Sequence changes in a minibinder against BtrO

An exposed phenylalanine, flanked along its helix by charged residues, marks this site on BtrO, a monooxygenase from Niallia circulans. A 91-residue minibinder faces it with two helices. All structures and outcomes here are computed by structure prediction rather than measured.

Target sequence: MDNKERNTLYQVVYAISGVTGEDGDELVETFKQGPMEVDKRDFFEIVQRVESLFDCTLDMNLEGPYLIHADEIVTKITKLNV

Starting binder: GVPISKEEKNKVRNNAYYVLEAAKVSGSKEIDRLADEFLDVHAEFPKTVLHTDDVELAAELVEELKELKRKVKKLARARGLELIDPNPDDD

This is the structural model for those sequences.
């Protein structure tokens, strides 16, 4: 993982931590294992924070399940800035 | 191409934060219901950007979101909540 991807991952993790209250280091370990399921309101707020932070648009499905795929978000953001 | 300005998108996003905060702190079932309705209407917003340039639909969604936020603000103020309105000029 290059430095840009790592920095992006930390910014995404920080946004998620601010919404859920979970520790950022624990979130990084969670995302190594797969997507993280959150409740609907946390999902909405996380998506809004990430979209604002990176000036992007993410597809938002509020019918569930509400899964955060941090690796896919990071990949999408870093590829937009090649 | 985008039918809605970046400024208007930011105003919508900030109203979402306001509505969700009001729901968190109020304990009001009516504010909760309005907050959930706000989220459901907002979920249509990215589709107008990603899949269509329908300016009329996007404008209708923005106005509906503003109305929902106004209802939340009215109820929150009636309950004595002192939340900062990020878009006071929209009233």
């Amino acid at each position: 993982m290059d430095n840009k991807e790592r920095n992006t991952l930390y910014q995404v993790v920080y946004a998620i931590s601010g919404v859920t209250g979970e520790d950022g280091d624990e979130l990084v370990e969670t995302f190594k294992q797969g997507p993280m399921e959150v409740d609907k309101r946390d999902f909405f707020e996380i998506v809004q924070r990430v979209e604002s932070l990176f000036d992007c648009t993410l597809d938002m499905n509020l019918e569930g399940p509400y899964l955060i795929h941090a690796d896919e978000i990071v990949t999408k953001i870093t590829k937009l800035n090649v | 191409g985008v039918p809605i300005s970046k400024e208007e998108k930011n105003k919508v996003r900030n109203n979402a934060y306001y509505v969700l905060e009001a729901a968190k702190v109020s304990g009001s079932k009516e504010i909760d219901r309005l907050a959930d309705e706000f989220l459901d209407v907002h979920a249509e917003f990215p589709k107008t950007v990603l899949h269509t340039d329908d300016v009329e639909l996007a404008a209708e969604l923005v106005e509906e979101l503003k109305e929902l936020k106004r209802k939340v603000k009215k109820l929150a103020r009636a309950r004595g909540l002192e939340l900062i309105d990020p878009n006071p000029d929209d009233d």

The binder's first helix lies along target Phe44, Glu45 and Gln48, while its second runs from target Arg41 past Phe44 to a loop containing Thr57 and Leu62. Each mutant is made from the running best, initially the starting binder.

Does Y17L+D32E leave the binder binding better or worse than the running best? Neither; predicted binding is about equal, so the start stays. In the first helix, Leu17 rests against target Gln48 as tyrosine did. In the second, Glu32 keeps the salt bridge to target Arg41 but loses a backbone hydrogen bond to it.

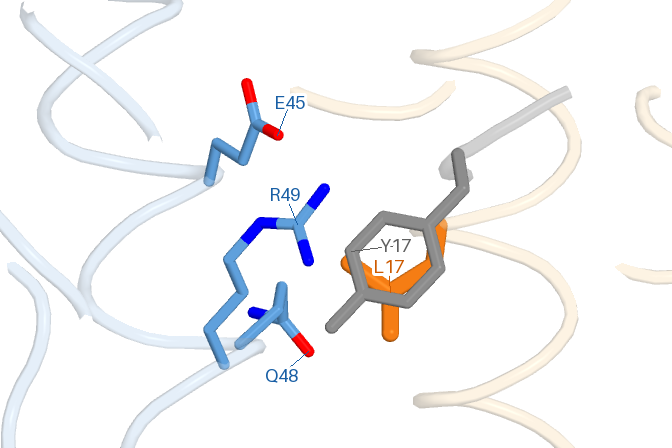
Y17L, with the old side chain gray, the new one orange, and target Glu45, Gln48 and Arg49 blue. In every panel, a dashed line is a polar contact in that particular model; a bond that most other predictions lack is treated as absent in the text.

Would Y17F+D32R disrupt binding to the target? Yes, predicted binding suffers, and the binder cannot be placed reliably. Arginine replaces an acid that paired with target Arg41, so repulsion is plausible, though this mutant does not separate the two mutations.

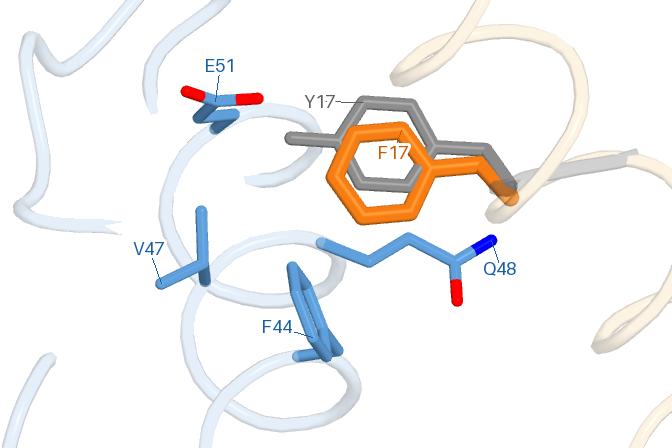
Y17F, with the old binder laid onto the new pose, near target Phe44, Val47, Gln48 and Glu51.

Would you expect D36T to destabilise the complex? Yes, it is predicted to be less stable, and its arrangement becomes uncertain. The binder's second-helix Asp36 forms another salt bridge with target Arg41, which neutral threonine cannot replace.

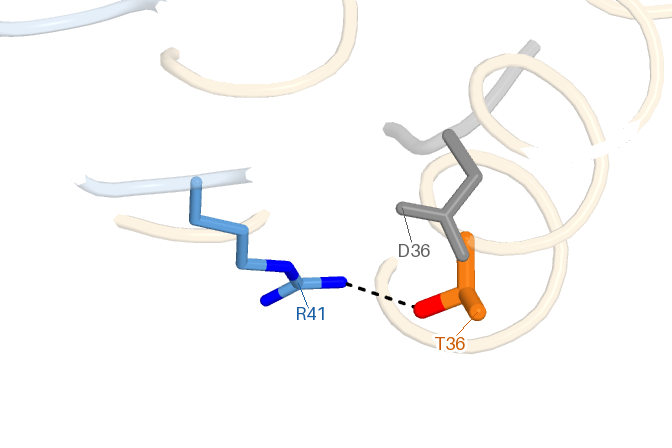
D36T beside target Arg41.

Is binding better or worse with H42Q? Worse, in the prediction, with no dependable binding position. The binder's second-helix His42 lies against target Phe44, and flexible glutamine may cover that ring less well than histidine does.

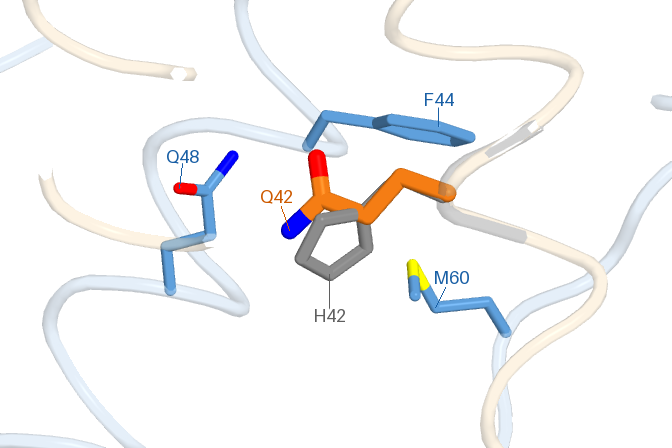
H42Q near target Phe44, Gln48 and Met60.

Would Y17F alone disrupt binding? No, it enhances predicted binding and becomes the running best. Where tyrosine touched only target Gln48, phenylalanine also meets Glu45 and Arg49, whose carbon stems may suit a ring without a hydroxyl. This points to D32R as the liability in the earlier pair.

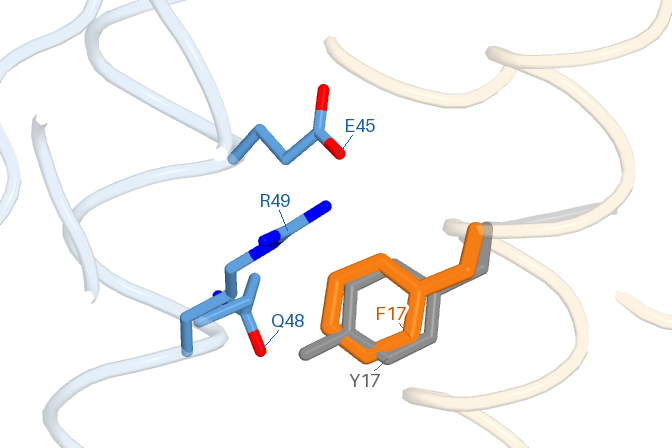
Y17F beside target Glu45, Gln48 and Arg49.

Would you expect F17L+P46M to destabilise the complex? No, it is predicted to be far more stable, and both mutations are carried forward. Binder Leu17 keeps the same three partners. In the second helix, Met46 reaches target Leu62, whereas proline made no lasting contact; removing proline may also steady the helix. Binder Arg13 shifts its hydrogen bonding from target Gln48 to the Cys56 backbone. Neither mutation can yet take the credit.

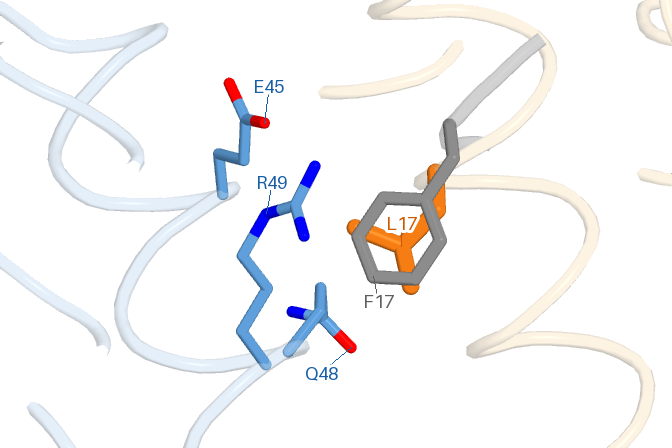
F17L beside target Glu45, Gln48 and Arg49.

Does K6N+L50N leave binding better or worse? Far worse, as modelled. In the first helix, Asn6 loses lysine's salt bridge to target Asp55. In the second, Asn50 only grazes target Thr57 and Asp59, which leucine covered. Both mutations loosen contact with the target's loop, so either could be responsible.

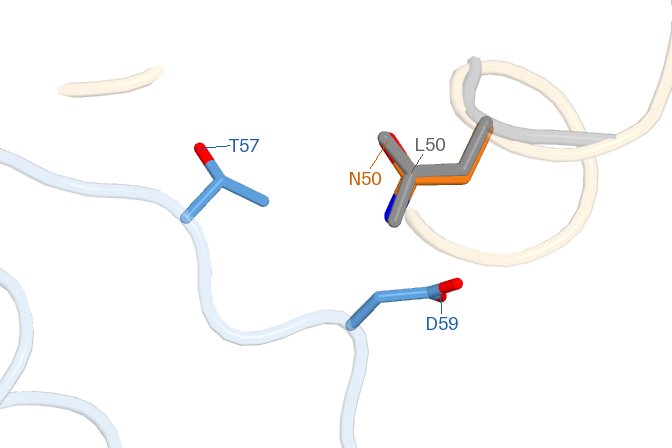
L50N beside target Thr57 and Asp59.

Would D32Y disrupt binding? Yes, binding is predicted to weaken. Tyrosine leans on target Arg41 but cannot form aspartate's salt bridge, and binder Asp36 switches to target Lys40. Arg41 thus loses both acidic partners, which packing apparently cannot offset.

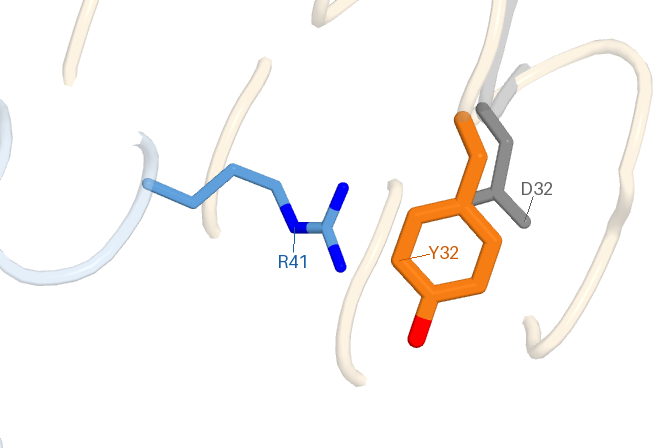
D32Y beside target Arg41.

Would you expect A16F+M46K to destabilise the complex? No, predicted stability stays about the same, and the running best stands. First-helix Phe16 touches target Phe44 as well as alanine's partner, Gln48. Binder Lys46 trades contact with target Leu62 for a salt bridge to Glu51 and a hydrogen bond to the Leu58 backbone. Gains and losses may cancel.

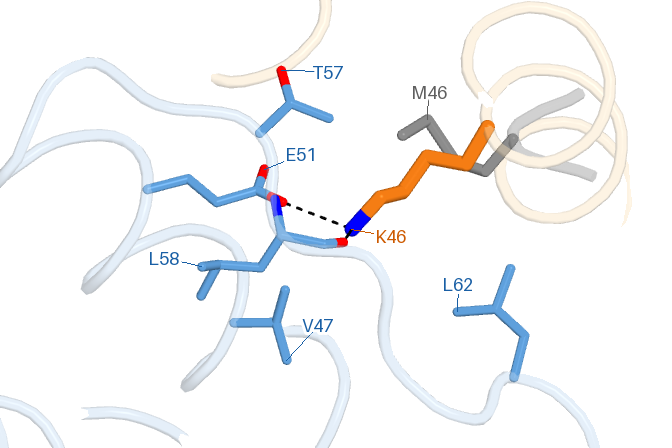
M46K among target Val47, Glu51, Thr57, Leu58 and Leu62.

Is binding better or worse with A16K? Far worse, by prediction. Lysine touches and hydrogen bonds to both target Phe44 and Gln48, but binder Arg13 loses its packing against target Glu51 and Ser52, and binder Leu20 leaves target Glu45. Since phenylalanine was tolerated here alongside M46K, a partly buried charge seems a likelier problem than size.

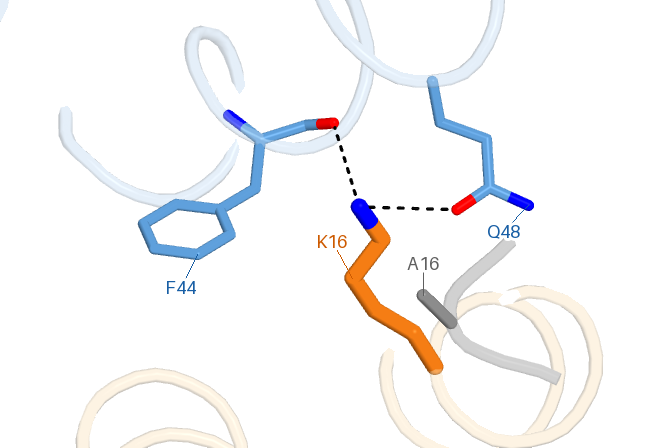
A16K beside target Phe44 and Gln48.

Would L17F disrupt binding? Yes, predicted binding falls sharply. The ring keeps target Gln48 and Arg49 but loses Glu45, and binder Met46 comes away from target Leu62. Although phenylalanine beat tyrosine earlier, leucine appears to seat the helices better once Met46 is present.

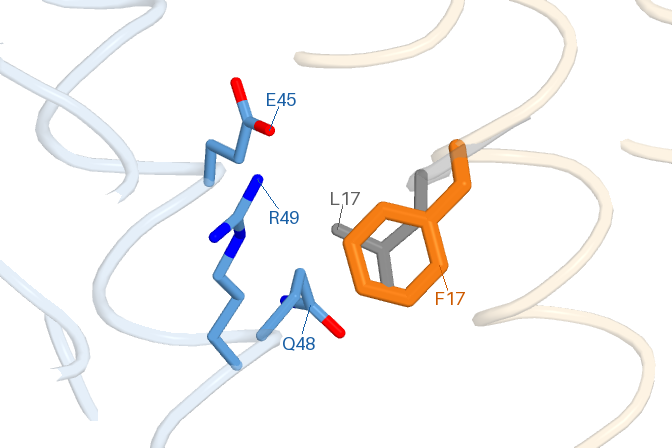
L17F beside target Glu45, Gln48 and Arg49.

Would you expect A43Y to destabilise the complex? Yes, the modelled complex is less stable. This second-helix alanine touched target Leu62, while tyrosine spreads from target Met60 to Glu63, hydrogen bonding to Asn61 and Glu63. However, binder Leu20, Leu39 and Met46 each lose a contact, suggesting that the ring displaces more useful packing.

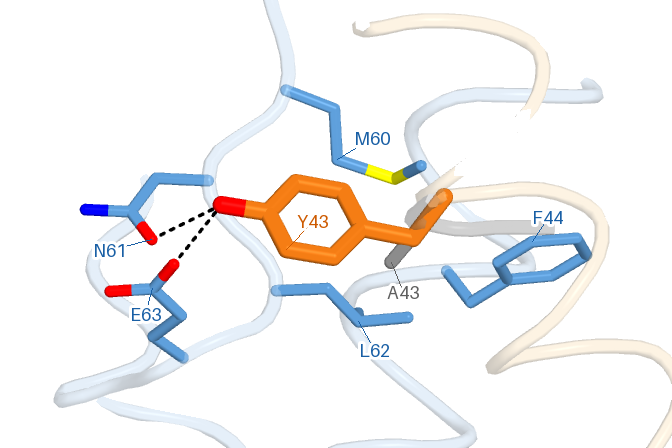
A43Y among target Phe44, Met60, Asn61, Leu62 and Glu63.

Does D32E leave binding better or worse? Slightly better, as computed, making this the running best. Glutamate gives up a backbone hydrogen bond but keeps the salt bridge to target Arg41 and now lies against that residue, probably through its extra length. Binder Ala43 also gains contact with target Phe44.

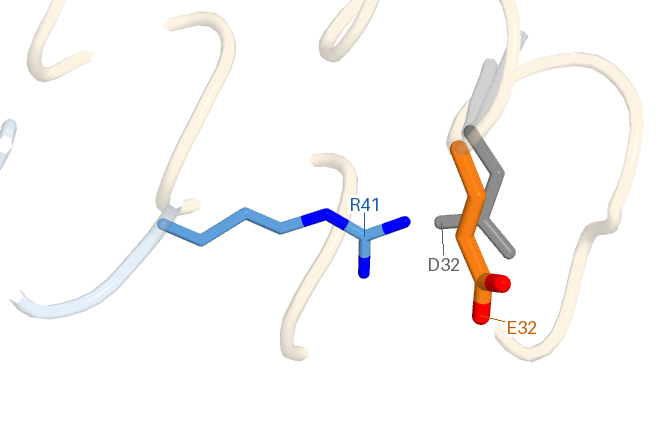
D32E beside target Arg41.

Would M46V+L50I disrupt binding? Yes, weaker binding is predicted. Valine still meets target Leu62, and isoleucine target Thr57 and Asp59, so their own contacts do not explain it. Both branch near the backbone and may shift the helix; binder Lys47 does lose its salt bridge to target Glu63.

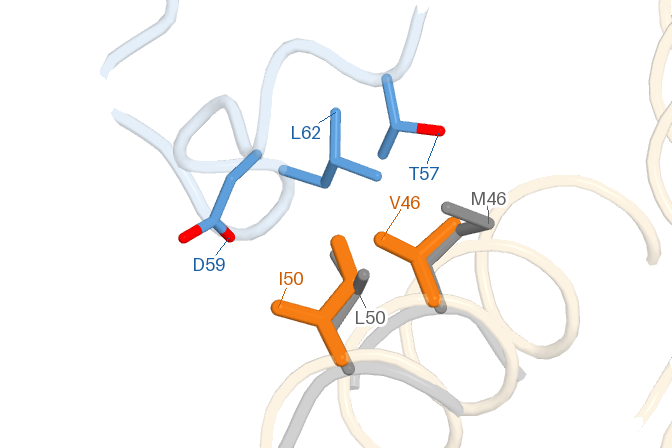
M46V+L50I beside target Thr57, Asp59 and Leu62.

Would you expect L20H to destabilise the complex? Yes, predicted stability drops steeply, and no trustworthy arrangement emerges. The binder's first-helix Leu20 spans target Arg41, Phe44 and Glu45, a central patch that a rigid, polar histidine probably fits poorly.

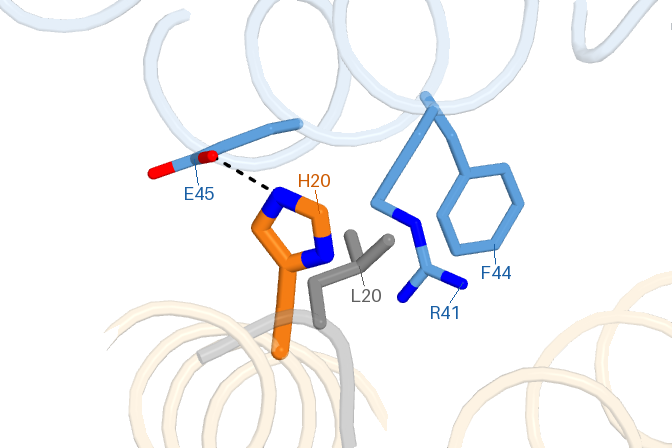
L20H near target Arg41, Phe44 and Glu45.

The best design overall carries Y17L+D32E+P46M and is predicted to bind far better than the start, with a confidently modelled interface.

Final binder: GVPISKEEKNKVRNNALYVLEAAKVSGSKEIERLADEFLDVHAEFMKTVLHTDDVELAAELVEELKELKRKVKKLARARGLELIDPNPDDD

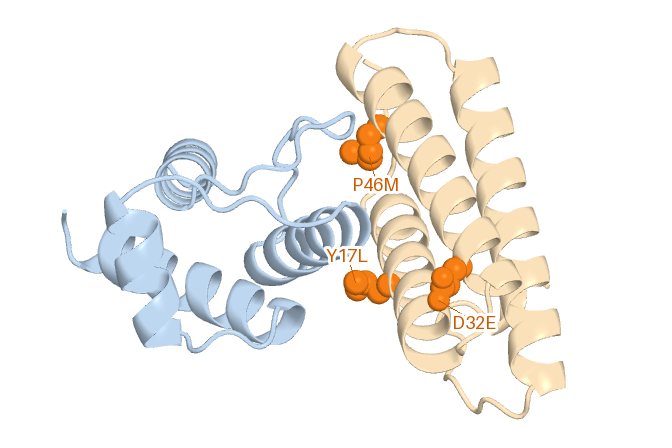
The final complex, with the target pale blue, the binder pale orange, and Y17L+D32E+P46M as orange spheres.

The predictions favor a binder with a nonpolar centre: Leu20 and Leu39 against target Phe44, and Leu17 across target Glu45, Gln48 and Arg49. Toward the target's loop, they favor a small Ala43 and a flexible Met46 against target Leu62, with binder Leu50 over target Thr57 and Asp59. Histidine is preferred to glutamine at binder position 42, although it makes no steady contact in the final complex.

Around that centre, they favor complementary charges: binder Glu32 and Asp36 for target Arg41, and binder Lys6, Arg13, Lys24 and Lys47 for target Asp55, Glu51, Glu45 and Glu63, respectively. They disfavor removing either acid facing target Arg41, or giving the final binder lysine at 16, histidine at 20 or an aromatic ring at 17 or 43. Paired asparagines at 6 and 50, and valine with isoleucine at 46 and 50, also fare poorly. New contacts seem to help little when they cost the packing already in place.